# An antibody Fv against a Bacillaceae SCP2 domain

A tryptophan on a strand, surrounded by charged and polar side chains, marks the site considered here on an SCP2 domain-containing protein from Bacillaceae. All structures and outcomes come from computation, and none is measured experimentally.

Target sequence: MVDLIKAWLDEVNRKQAVRLLLKGVLFSFSVKTEQNVHTVKIENGLIFLYEEGNPPSLVKWIEAQNDVLQSILTGERKLREAVKERTAATTCTLRELLLLESLFFLAKPDITNANFTCKT

Starting Fv: VH: EVQLVESGGGVVQPGRSLRLSCAASEFTFSDYDMHWVRQAPGKGLEWVALINDGGNKKYYADSVKGRFTISRDNSKNTLYLQMNSLRAEDTAVYYCARGIREGEFISANMDVWGQGTTVTVSS VL: EIVMTQSPAFMSATPGDKVNISCKASQDVYYKVNWYQQKPGEAAIFIIQETFFLRPGISPRFSGSGYGTDFTLTINNIESEDAAYYFCLQIRTLPVTFGGGTKVEIK

H: and L: denote the antibody's heavy and light chains, and unprefixed residues belong to the target. Numbering is sequential along each chain. The starting design is the first lead, and each variant is built on and compared with the current lead.

## The light-chain loops and CDR-H3

Against the current lead, H:F105L + L:Y31D is predicted to give a much poorer binder. In CDR-H3, H:Phe105 lies against Glu63, Ala64 and Gln65. In CDR-L1, L:Tyr31 hydrogen-bonds to the Thr33 backbone and covers Gln35, Asn36 and Val37. Both rings are removed, and the variant cannot be placed reliably.

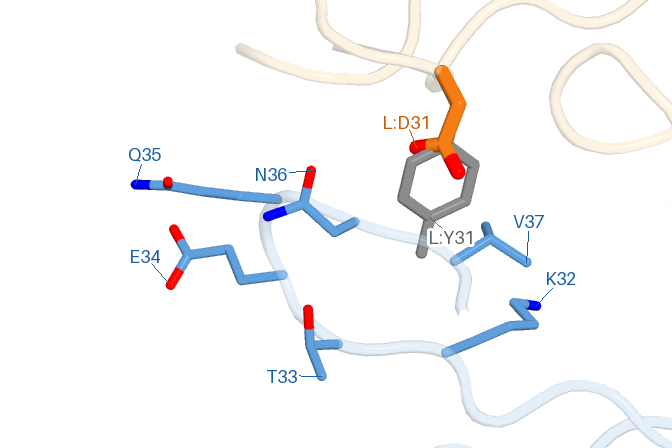
L:Y31D overlaid on the lead's pose near Thr33 and Gln35, with the old side chain gray, the new one orange and target residues blue. Throughout, dashed lines are the polar contacts of just the one model drawn; a bond that most other predictions lack is treated as absent in the text.

In terms of computed binding, L:Y30F + L:Y31V is a large step backward, with no dependable pose. L:Tyr30 rests on Gln35, as phenylalanine plausibly could. Valine has neither the reach nor the hydroxyl of L:Tyr31, making it the likelier cause, though neither mutation is isolated.

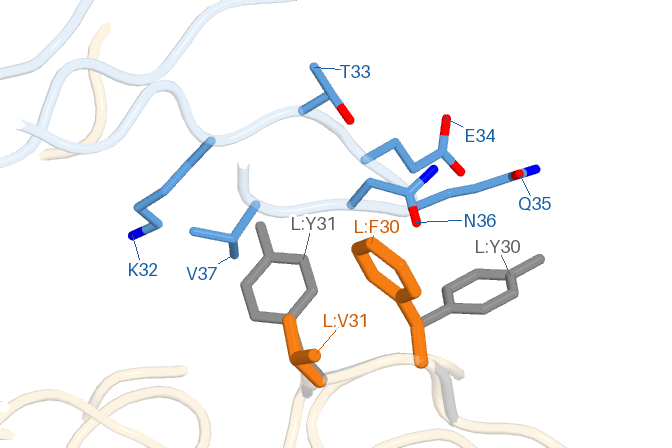
L:Y30F + L:Y31V overlaid on the lead's pose beside Thr33, Gln35 and Val37.

Predicted binding under L:F53Q is impaired, and the pose becomes uncertain. L:Phe53, in CDR-L2, sits on the strand residues Ser30, Lys32 and Trp61 and on neighbouring Val59. A flexible amide is probably a poor substitute for a flat, nonpolar ring on this surface.

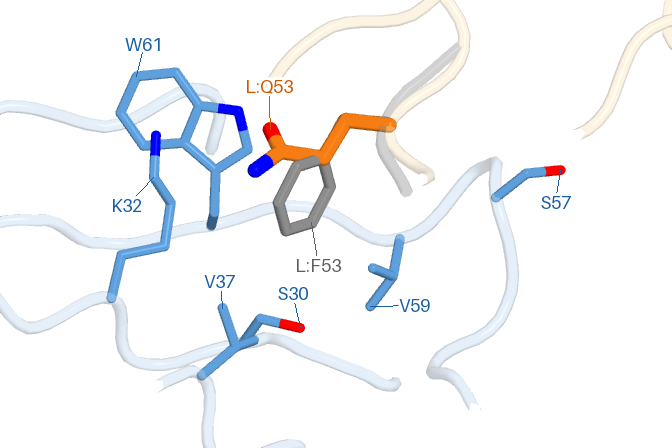
L:F53Q overlaid on the lead's pose near Lys32, Val59 and Trp61.

The H:G103D + H:E104L + H:F105I variant is expected to lose much affinity and has no reliable pose. In the lead, H:Gly103 grazes Arg86, Ala88 and Ala89, while H:Glu104 touches Thr87 and forms a backbone hydrogen bond with Arg86. Losing glycine's flexibility or the H:Phe105 ring could each contribute.

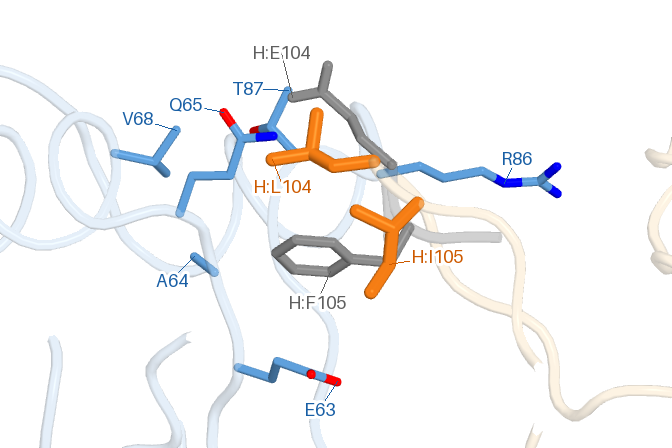
H:E104L and H:F105I overlaid on the lead's pose near Glu63, Arg86 and Thr87.

In the model, L:Y31D alone binds far less strongly than the current lead, again without a credible pose. This mutation is thus sufficient for a loss like the first variant's. A short carboxylate presumably can neither cover Gln35 through Val37 nor replace the hydrogen bond to Thr33.

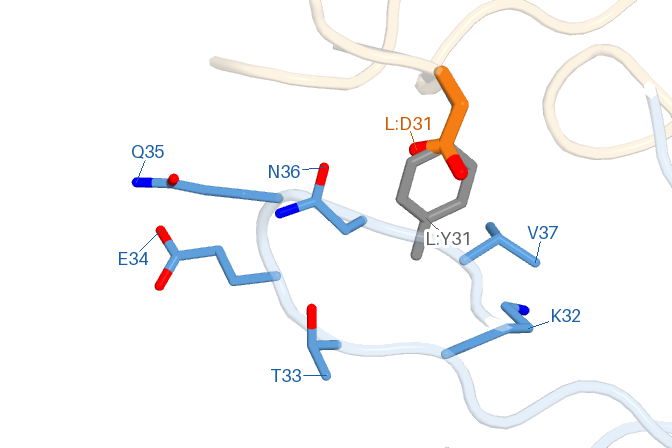
L:Y31D overlaid on the lead's pose along Lys32 through Val37.

H:D31N + L:K32Q + L:L54I is predicted to leave a much poorer binder, whose placement is unresolved. Glutamine cannot keep the salt bridge from L:Lys32 to Glu63. The other mutations neutralize H:Asp31, at the fringe of Arg86, and alter L:Leu54, which contacts Ser57 and Leu58. The lost bridge is a plausible but unproven cause.

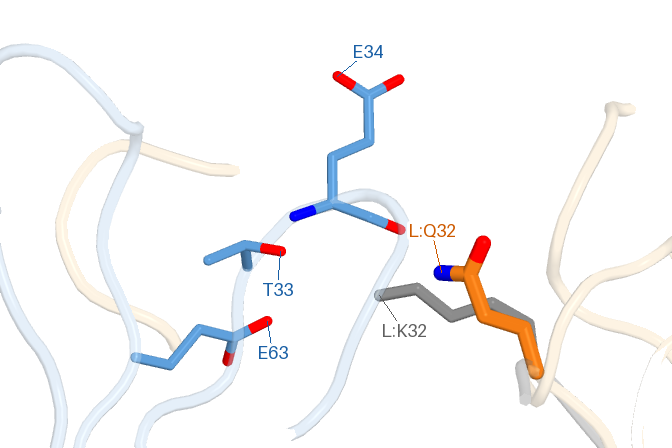
L:K32Q overlaid on the lead's pose near Glu34 and Glu63.

## The surface between Lys32 and Arg86

For computed binding, H:E104F is an improvement and becomes the current lead. The backbone hydrogen bond to Arg86 disappears, but the ring lies against Ala64, Arg86, Thr87 and Ala88, and H:Phe105 gains contact with Glu34. Broader packing may outweigh the lost bond.

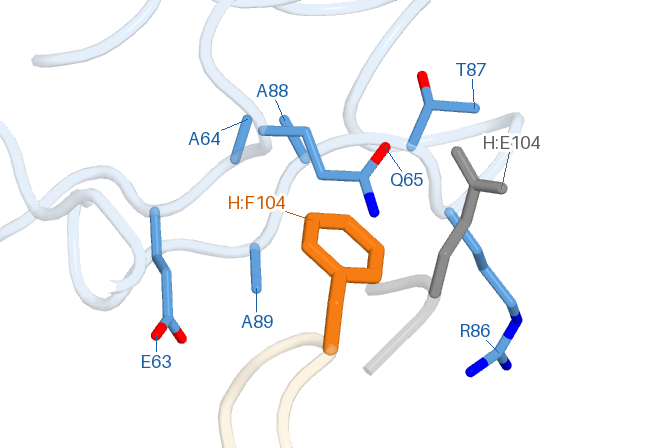
H:E104F beside Ala64, Arg86, Thr87 and Ala88.

Modelled binding under H:F105Y is preserved, and the lead stays. Phenylalanine here touches Thr33, Glu34 and Glu63, whereas tyrosine touches only Glu63. The hydroxyl finds no hydrogen-bond partner, and the narrower contact has no evident cost.

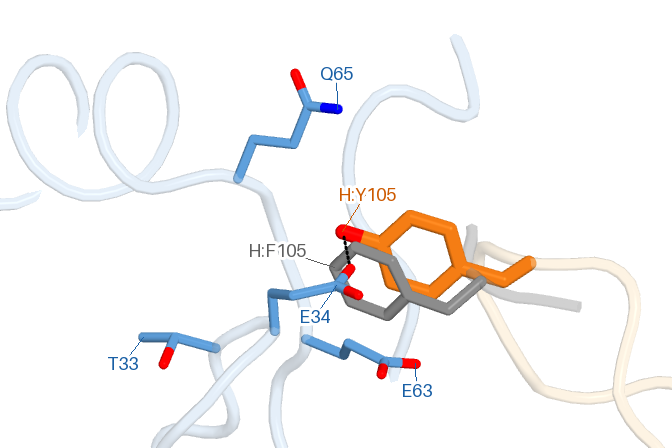
H:F105Y near Thr33, Glu34 and Glu63.

The H:E102R + L:E50D variant is predicted to gain considerable affinity, and both mutations are carried forward. L:Asp50 keeps the glutamate's salt bridge to target Lys32 and now also packs against it, while remaining near the like-charged Glu63. H:Arg102 gives up the glutamate's contact with Trp61 and approaches Arg86, another like charge. Elsewhere, H:Arg101 gains packing on Arg86, and L:Phe53 on Pro55.

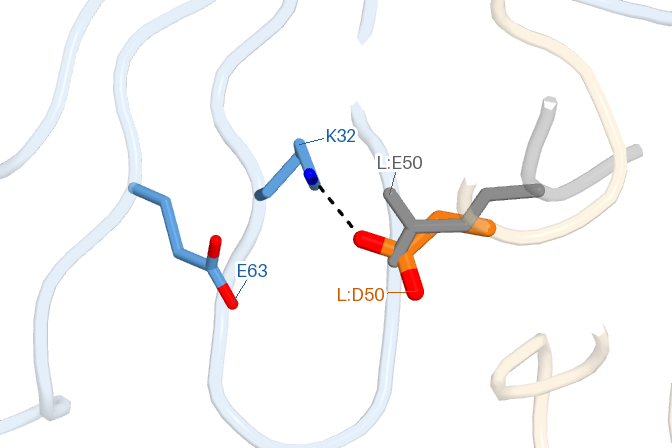
L:E50D beside target Lys32 and Glu63.

H:F104N + L:L54Y appears, by prediction, to bind far less strongly than the current lead. H:Asn104 trades the ring's contact with Thr87 for packing and a backbone hydrogen bond with Arg86, which H:Arg101 no longer packs against. L:Tyr54 still touches Ser57 and Leu58 but loses the backbone hydrogen bond to Ser57. Either mutation may be responsible.

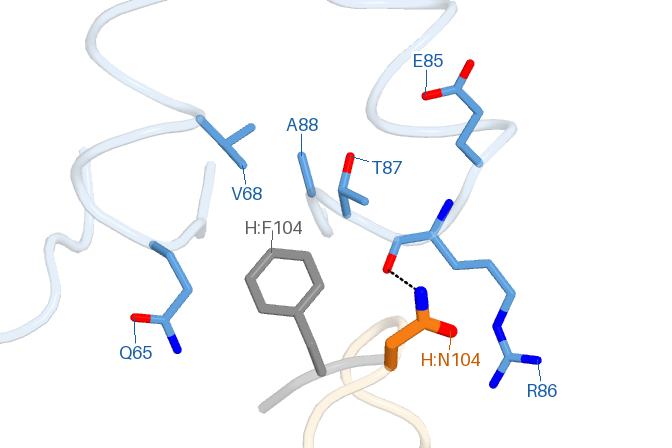
H:F104N near Arg86 and Thr87.

## CDR-L1 and the adjoining framework

Against the current lead, L:Y30N + L:Y31D + L:Q49N is expected to give a much poorer binder, with no trustworthy pose. Both tyrosines over Gln35 are removed, while the framework residue L:Gln49 only brushes Lys32 and Trp61. The earlier result for L:Y31D alone could account for the loss.

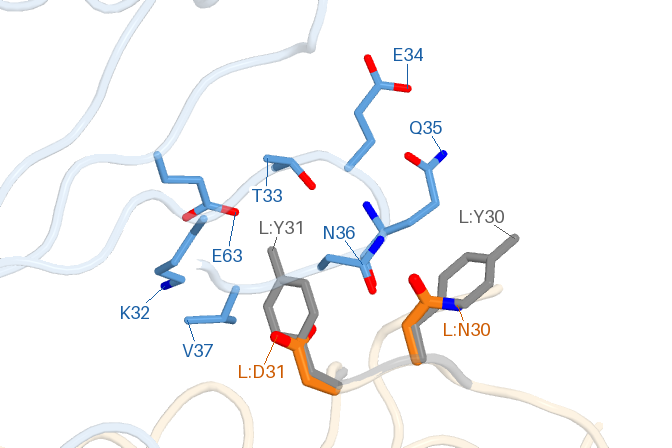
L:Y30N and L:Y31D overlaid on the lead's pose near Thr33, Gln35 and Val37.

## CDR-H3 beside Arg86

In computed binding, the reversion H:R102E is neither a gain nor a loss, so the lead keeps arginine. Glutamate removes the like-charge pairing with Arg86 but only skims Trp61 and Ala89. Since either charge serves, the earlier paired gain probably comes from L:E50D, whose shorter side chain may fit target Lys32 more snugly.

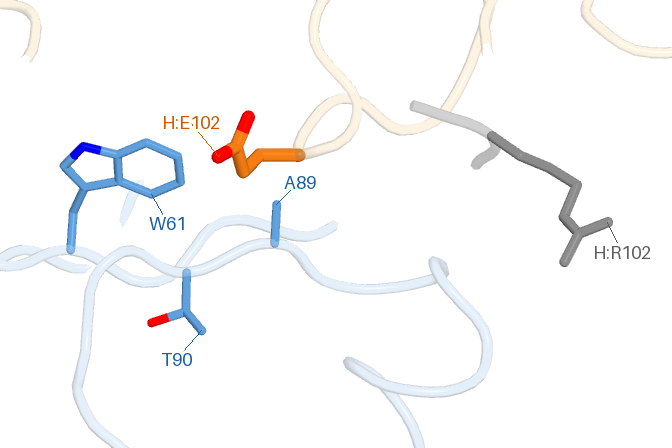
H:R102E near Trp61 and Ala89, with the previous binder overlaid on the new pose.

Predicted binding under H:R101F is impaired. Arginine packs against Arg86 despite their shared charge, whereas phenylalanine touches Ala89 instead. Keeping contact with Arg86 may matter more than relieving the repulsion.

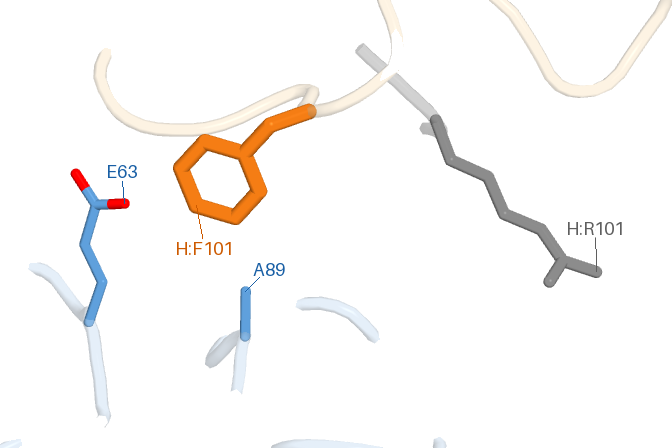
H:R101F near Glu63 and Ala89, with the previous binder overlaid on the new pose.

The H:R101I + H:F104S + H:F105W variant is expected to gain affinity and becomes the lead. H:Ile101 retains the Arg86 contact without a positive charge, and H:Asp53, in CDR-H2, gains a salt bridge to Arg86. H:Trp105 spans Glu63, Ala64 and Gln65, where phenylalanine in the preceding lead touches only Gln65. H:Ser104 gives up Thr87 and just grazes Gln65, perhaps leaving room for the indole. No single mutation can be credited.

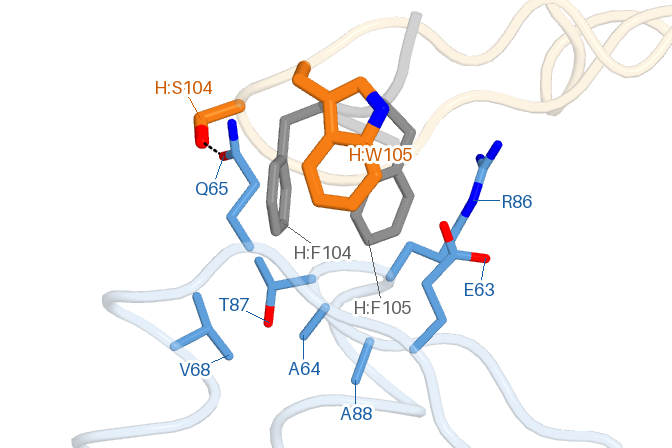
H:F104S and H:F105W near Glu63, Ala64, Gln65 and Thr87.

## What the predictions favor

This last variant is the best overall, with a confidently modelled interface and far better predicted binding than the start. It carries H:R101I + H:E102R + H:F104S + H:F105W + L:E50D.

Final Fv: VH: EVQLVESGGGVVQPGRSLRLSCAASEFTFSDYDMHWVRQAPGKGLEWVALINDGGNKKYYADSVKGRFTISRDNSKNTLYLQMNSLRAEDTAVYYCARGIIRGSWISANMDVWGQGTTVTVSS VL: EIVMTQSPAFMSATPGDKVNISCKASQDVYYKVNWYQQKPGEAAIFIIQDTFFLRPGISPRFSGSGYGTDFTLTINNIESEDAAYYFCLQIRTLPVTFGGGTKVEIK

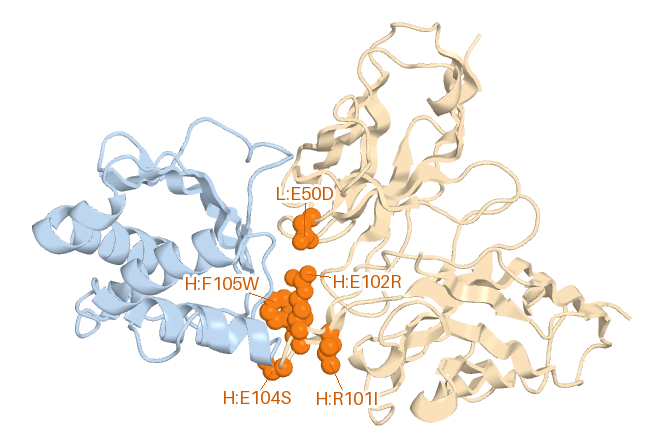
The final complex, with the target pale blue, the binder pale orange and side chains that differ from the start as orange spheres.

On the light chain, the predictions favor tyrosine at L:31 for the Thr33–Val37 stretch and phenylalanine at L:53 over Val59 and Trp61. Complementary charges sit alongside, with aspartate at L:50 for target Lys32 and lysine at L:32 for Glu63. L:Tyr30, L:Leu54 and L:Lys32 are worth keeping, although they are only mutated in combinations.

On the heavy chain, the favored arrangement places an aromatic residue at H:105 by Glu63–Gln65 and isoleucine at H:101 against Arg86, which forms salt bridges with H:Asp31 and H:Asp53. H:102 accepts either charge, and the choice at H:104 seems to depend on its neighbours. The changes to avoid are short side chains at L:31, glutamine at L:53, phenylalanine at H:101 and, more tentatively, any that break the backbone hydrogen bond between L:54 and Ser57.